Student: How does a binder grip a site where aromatic and aliphatic side chains lie among charged ones, so that covering a greasy patch risks burying a charge? The target is a RusA family crossover junction endodeoxyribonuclease from Bacillota, and the binder is a nanobody.

Target sequence: MRNSFFIAMRVPTATHQEHKVSVVHGKPRFYEPPEVKDARQSYMAHLSKYAPREPWQGPIRLEVKFLYRDESLLTEWAWKTTKPDTDNMIKLLKDCMTRTGFWKDDCQVVSEQVEKFYSRDHEGVYIVVRTLA

Starting nanobody: QVQLQESGGGLVQAGGSLRLSCAASGRIDDAYIMGWYRQAPGKERELVATIIFDGVTTYADSVRGRFTIARDNAKNTVYLQMNSLNPEDTAVYYCNALNLGASRLPDGGYWGQGTQVTVSS

In silico complex, binder last:
Amino acid sequence: MRNSFFIAMRVPTATHQEHKVSVVHGKPRFYEPPEVKDARQSYMAHLSKYAPREPWQGPIRLEVKFLYRDESLLTEWAWKTTKPDTDNMIKLLKDCMTRTGFWKDDCQVVSEQVEKFYSRDHEGVYIVVRTLA
Amino acid sequence: QVQLQESGGGLVQAGGSLRLSCAASGRIDDAYIMGWYRQAPGKERELVATIIFDGVTTYADSVRGRFTIARDNAKNTVYLQMNSLNPEDTAVYYCNALNLGASRLPDGGYWGQGTQVTVSS
């Protein structure tokens, strides 16, 4: 089974390490910056439209292209070689895909490809999800 | 590979309307962002409108509320309805198809030859 779609949305410029720690009532706690919380809400709103009727089972391949709009760009499709890091970006996206029902557990994603670009004209996330055997 | 053929350009008076069509050879599936661009003499080409497979659209600020992009998947065709035209809309209009599934995104773009739109005052 295969599903692919493009989400036209602002891609977070500072998706973040989930390792920030604070002390609340004398206990250490992990927390997310507000910008990451806003990105999560946006992903959840967009992904719900594309989630399968039932969570997919078995091994999954995930392919993602992040497009960051930069209207000053002279050459279309330049690689984005600055923050945020792809592992941080994909961690948030996979969490949102789990919560919207693409799969039961993101451990089912056994293969993934993640790329990030600048685009003069386009902003969003292209996602391909397919089952493996 | 996709080939694009624009049609529907012409001369129109200010306040008038035109409908541009972009017929695609080959399947335009959910990997594609379809768009209209325009280039006026002495200016850089600019994005006018986009549409993705499931119908979500974007518009340049200068045309929002006046232009409408639409697609007909059965005819493999994208349209640009242009209303309330003014002389500043005078340009060559290009259809663009971007295959987000291409192994290298720069290789995923296809362009039509363009159609002239001229708006007289």

Tutor: Structures and binding outcomes here are computed, not measured. Numbering runs sequentially along each chain, without an antibody scheme. Initially, the binder's CDR1 and CDR2 meet target S4, F6, K49 and Y50, while CDR3 reaches K65, W77 and Y126. Each round edits the reference, the best design so far.

Student: How would you describe the impact of I52E/G101P/P106N on binding?

Tutor: Strongly negative, the prediction says. No reliable pose emerges. Binder I52 in CDR2 and P106 in CDR3 originally rest on target F6 and W77, and polar replacements may suit those rings poorly.

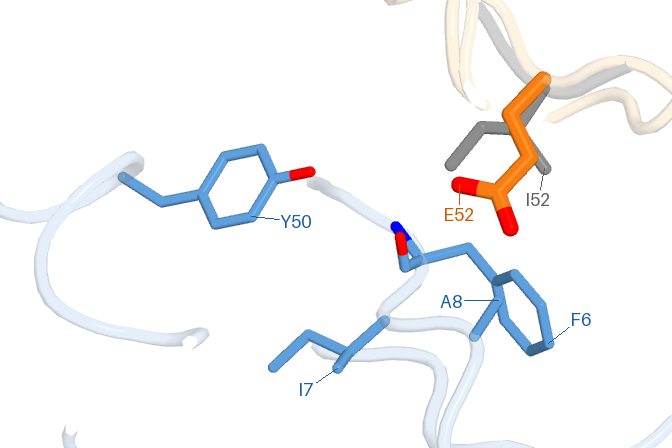
I52E laid onto the earlier pose near target F6 and Y50, with old side chains gray, new ones orange and target residues blue. In every panel, a dashed line is a polar contact in that particular model; the description keeps to bonds found in a majority of the models.

Student: What does D30L/G101N/L105P do to complex formation?

Tutor: It is predicted to be heavily disfavoured. N101 gains a hydrogen bond to target Y126, but CDR1 position 30 loses its bond to S4. P105 keeps W77 while giving up K65 and F117, so the losses may outweigh the gain.

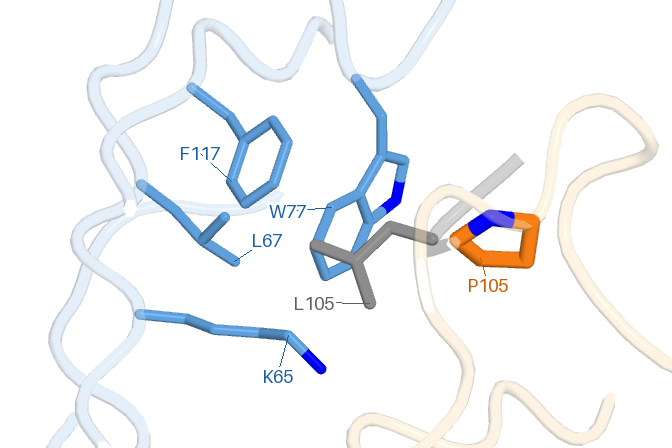
L105P near target K65, W77 and F117.

Student: Does V56T/L105G enhance affinity over the reference?

Tutor: No, predicted affinity is comparable. Position 56 in CDR2 still just grazes the target. G105 trades leucine's packing for backbone hydrogen bonds to target K65 and E115, apparently an even exchange. The starting design remains the reference.

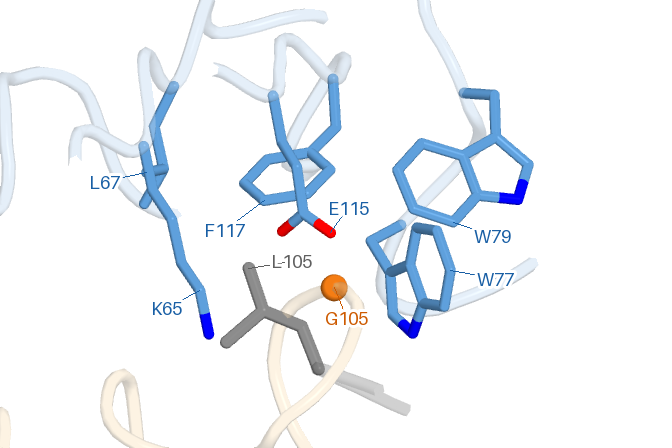
L105G near target K65, W77 and E115.

Student: D30T/D54L/G101H/L105I: keep or toss?

Tutor: Toss; modelled binding is far worse. H101 reaches target R2, Y126 and V128, but I105 loses K65. In CDR2, L54 cannot make aspartate's salt bridge to K49 or hydrogen bond to Y50, a plausible cost.

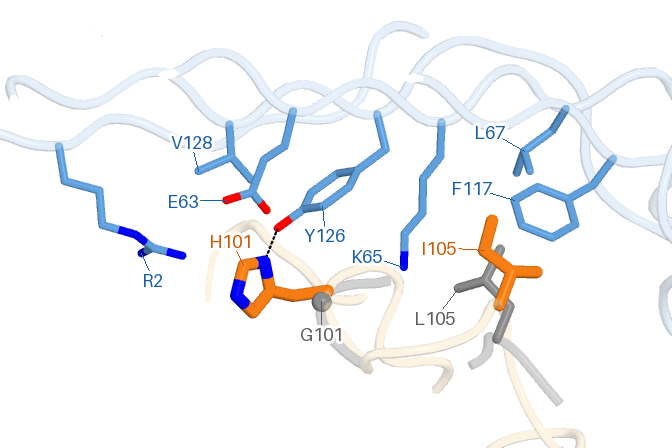
L105I and G101H near target R2, K65, F117 and Y126.

Student: Is V56T/R104P/L105G/G109W a good idea or a bad one?

Tutor: Good; predicted affinity rises, making this the reference. In CDR3, R104 and G109 had no lasting contacts. P104 now lies against target W77, W79 and F117, as proline often does with aromatic rings, and W109 meets E76. The backbones of G101 and S103 bond to K65. Since V56T/L105G alone was neutral, the gain probably needs R104P, G109W or both.

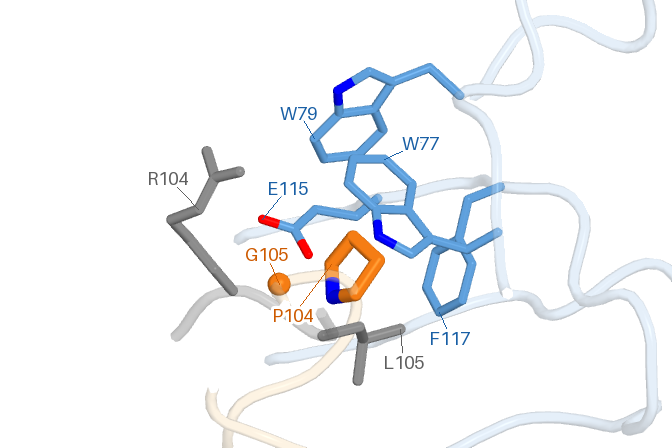
R104P and L105G near target W77, W79 and F117, with the old binder laid onto the new pose.

Student: What impact does D30Y/L100G have?

Tutor: Most likely a very negative one, with no dependable pose predicted. Glycine removes the CDR3 side chain covering target F6 and Y126, while tyrosine replaces the aspartate bonded to S4. Either could be responsible.

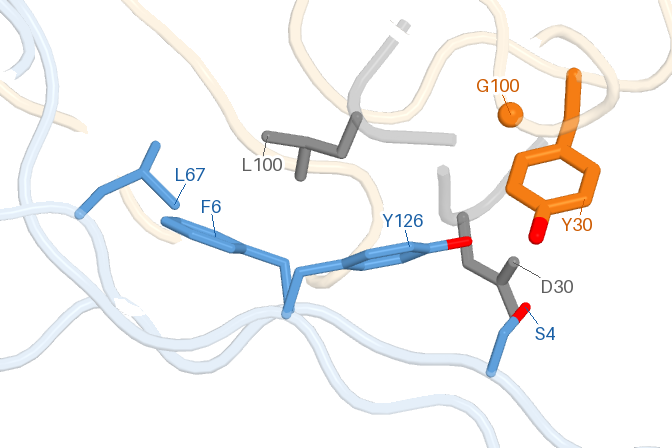
L100G and D30Y laid onto the earlier pose near target S4, F6 and Y126.

Student: And the outcome of D30L/L100F for the complex?

Tutor: Formation is predicted to be strongly disfavoured. L30 leaves target S4 for F5 and Y50. F100 touches L67 but loses F6, and positions 100 and 101 both lose their backbone bonds to K65, suggesting a displaced loop.

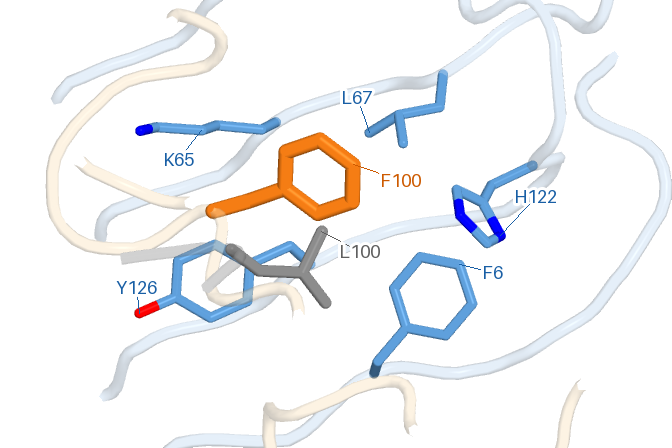
L100F near target F6, K65, L67 and Y126.

Student: Does A31S/N99D/S103L bind more tightly than the reference?

Tutor: Yes, in the prediction, and all three edits carry forward. S31 in CDR1 still touches target Y126, and D99, like asparagine, makes no lasting contact. L103 keeps serine's backbone bond to K65 and adds packing against K65 and W77, though P104 loses its bond to W77. The added nonpolar cover may explain the gain, but it isn't isolated.

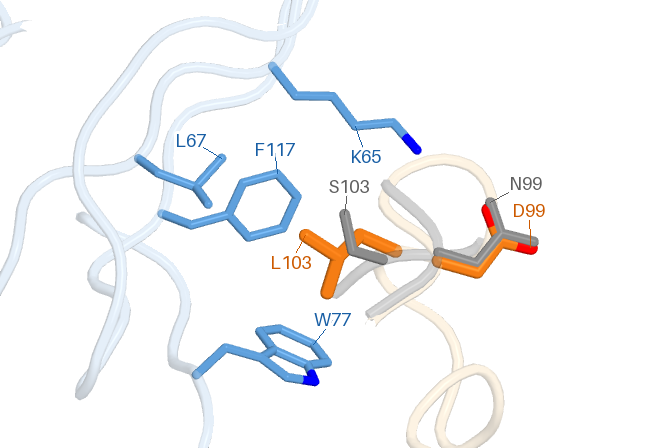
S103L and N99D near target K65, W77 and F117.

Student: Keep or toss D30A/D54E/L100F/G105Y?

Tutor: Toss; predicted binding falls sharply. A30 gives up target S4 for a backbone bond to F6, and Y105 finds no steady partner. Yet E54 retains the K49 salt bridge and F100 adds L67 and H122, so the contacts don't explain so large a drop.

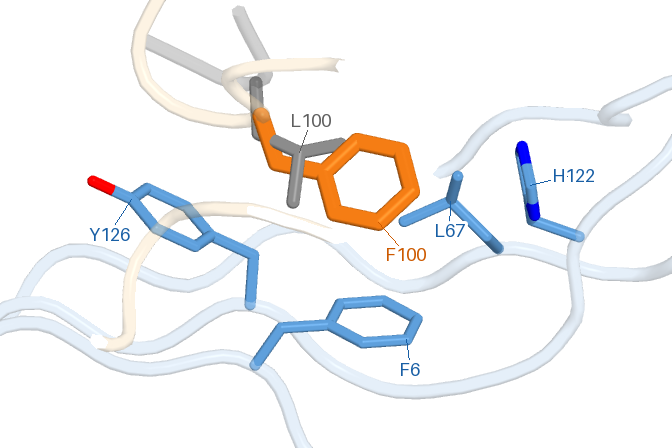
L100F near target F6, L67, H122 and Y126.

Student: I33V/T50E: good idea or bad?

Tutor: Bad; expected affinity drops steeply. V33 in CDR1 keeps target F6 and H122, and E50 in CDR2 bonds to H122, which threonine only brushed. But framework L47 loses target D121, and D54 its bond to Y50. A new carboxylate in this region may be poorly accommodated.

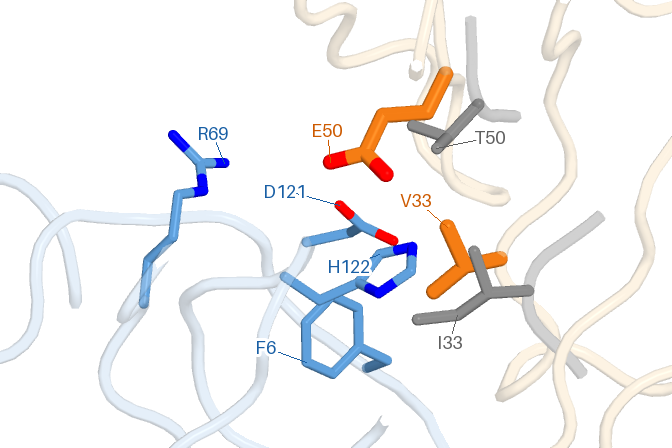
I33V and T50E near target F6, D121 and H122.

Student: How does S31R/L100Q/P104I affect binding?

Tutor: Very negatively, most likely; the prediction settles on no convincing pose. Glutamine brings a polar amide where leucine covered target F6 and Y126, and the proline against W77 and W79 is gone, so both aromatic patches may suffer.

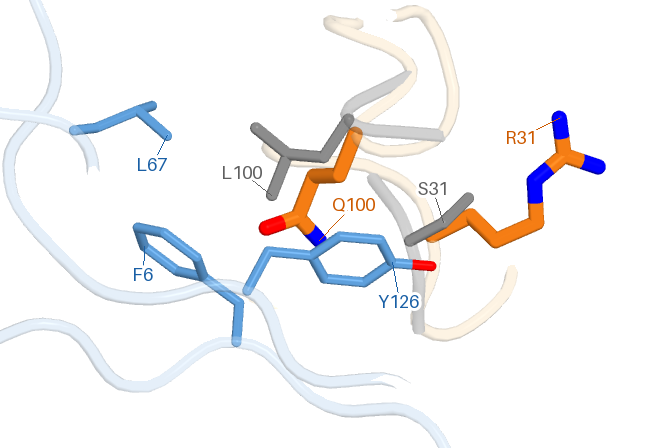
L100Q and S31R laid onto the earlier pose near target F6, L67 and Y126.

Student: What is the forecast for D54Y/L100W/L103M?

Tutor: Complex formation is predicted to be disfavoured. Y54 swaps the salt bridge with target K49 for a bond to its backbone. W100 gains L67 and F117 but loses F6, and M103 stops packing against K65. The extra bulk seemingly doesn't repay those losses.

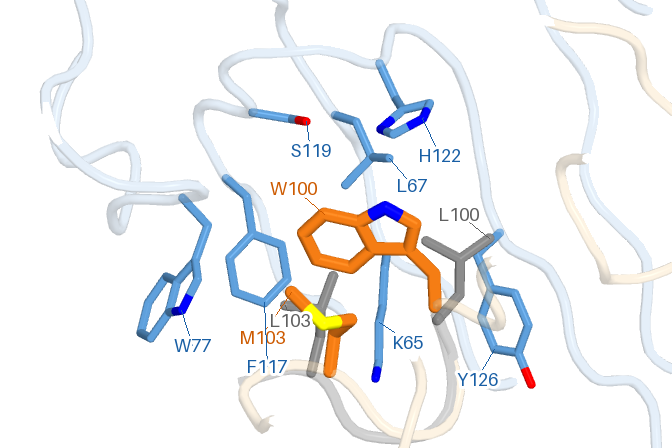
L100W and L103M near target K65, L67, W77 and F117.

Student: Is affinity enhanced with L100S/P104R?

Tutor: No, it is predicted to be greatly diminished, with no trustworthy pose. Serine is probably too small and polar to cover target F6 and Y126. Arginine returns to position 104, where it originally made no lasting contact.

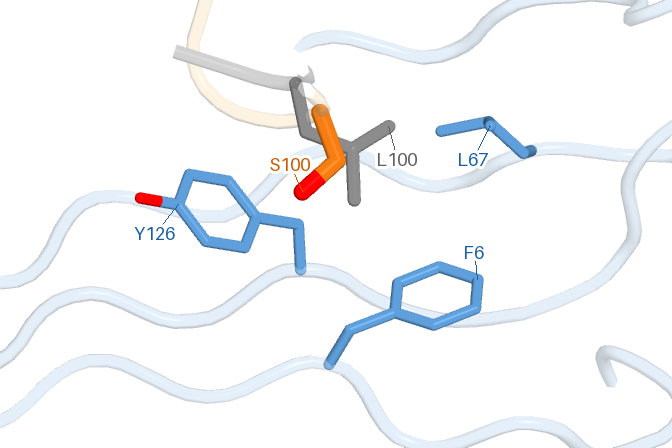
L100S laid onto the earlier pose near target F6, L67 and Y126.

Student: Would you keep D30E/T56R/L103R/G105W?

Tutor: Toss it; computed binding is much worse. E30 loses the bond to target S4, and R56 brings positive charge near K49. R103 abandons K65 and W77. W105 does reach W77, but P104 loses it, as though the loop were pushed aside.

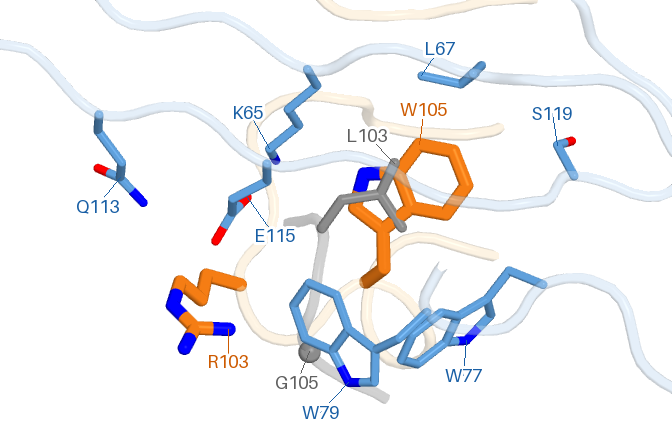
L103R and G105W near target K65, W77 and E115, with the old binder laid onto the new pose.

Student: Is G101L/P104F a good idea?

Tutor: A bad one; predicted binding drops. L101 keeps the backbone bond to target K65 and adds Y126. F104 touches W79 and E115 but loses W77 and F117, and L103 also leaves W77. The larger ring may fit less snugly than proline.

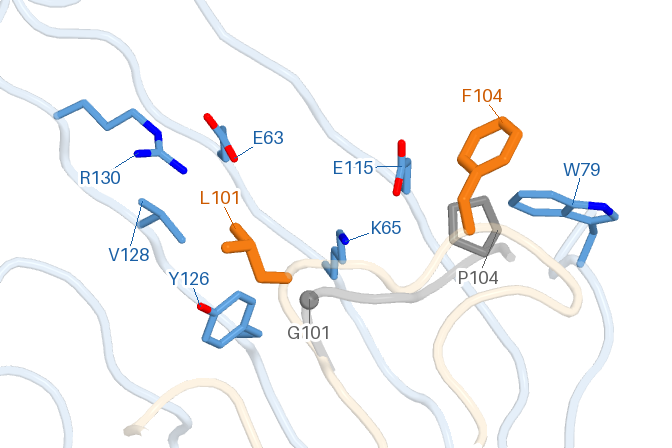
P104F and G101L near target K65, W79, E115 and Y126.

Student: What impact would L98I/L100F/P104Y have?

Tutor: Strongly negative, by prediction. I98 in CDR3 keeps target H122, F100 broadens its packing, and Y104 retains proline's partners while bonding to E115. L103 loses its K65 bond and D30 leaves S4, but the contacts hardly account for so large a fall.

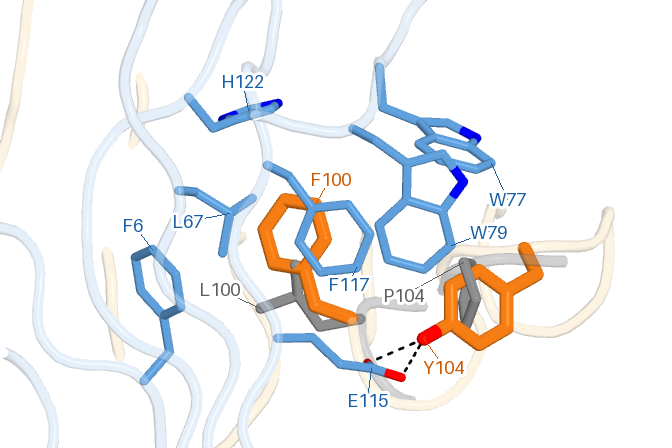
P104Y and L100F near target F6, W77, W79 and E115.

Student: How does the complex fare with S31P/L100R/L103N/G105Y?

Tutor: Its formation is predicted to be severely disfavoured, and no credible pose appears. Charged and polar groups replace the leucines on target F6, Y126 and W77, probably a poor match for those rings.

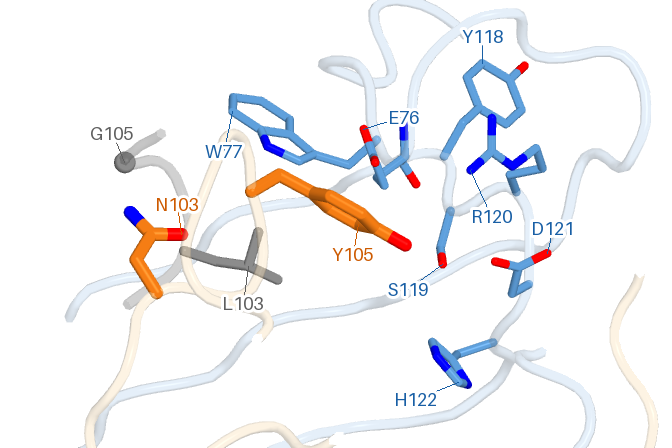
G105Y and L103N laid onto the earlier pose near target E76, W77 and D121.

Student: Does F53S/A102R improve on the reference?

Tutor: Yes, predicted affinity is enhanced, and both edits stay. In CDR2, F53 had no steady contact, whereas S53 hydrogen-bonds to target Y50 as D54 loses that bond. D30 moves from S4 to pack on Y50 and bond with F6's backbone. R102, like alanine, only skims K65. Serine offers the more visible explanation, although neither edit is tested alone.

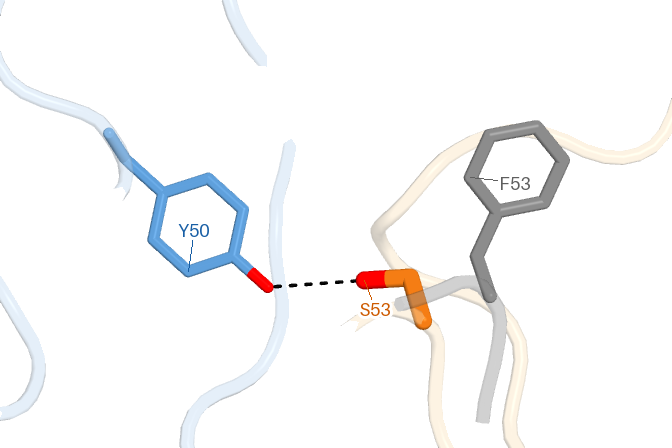
F53S near target Y50.

Student: Which design is best overall?

Tutor: That one, combining A31S/F53S/V56T/N99D/A102R/S103L/R104P/L105G/G109W. It is predicted to bind far better than the start, with a confidently modelled interface.

Final nanobody: QVQLQESGGGLVQAGGSLRLSCAASGRIDDSYIMGWYRQAPGKERELVATIISDGTTTYADSVRGRFTIARDNAKNTVYLQMNSLNPEDTAVYYCNALDLGRLPGPDGWYWGQGTQVTVSS

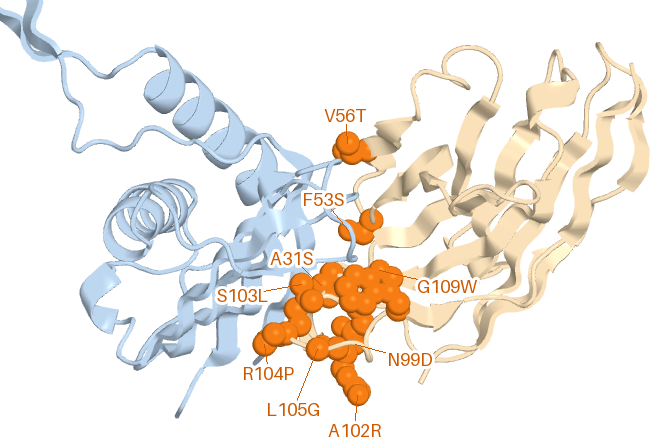
The whole final complex, with the target pale blue, the binder pale orange and side chains differing from the start as orange spheres.

Student: So what does this target want from a binder?

Tutor: The predictions favour compact nonpolar side chains on its aromatic patches. Binder L100 covers target F6, L67 and Y126, with I33 and I52 also on F6. L103 and P104 share W77 and F117, P104 reaches W79, and W109 meets E76 and W77.

Polar partners surround that packing. Target K65 takes backbone bonds from binder positions 100, 101 and 103. K49 pairs with acidic D54, Y50 with the small hydroxyl of S53, and D121 with framework Y37.

The predictions favour leaving D30, D54, L100 and P104 in place and keeping glycine at 105: every variant replacing one of these fares worse, though always alongside other edits. They argue against polar or aromatic side chains at 100, polar ones in place of L103, and positive charge near target K49. Added contacts alone do not ensure better predicted binding.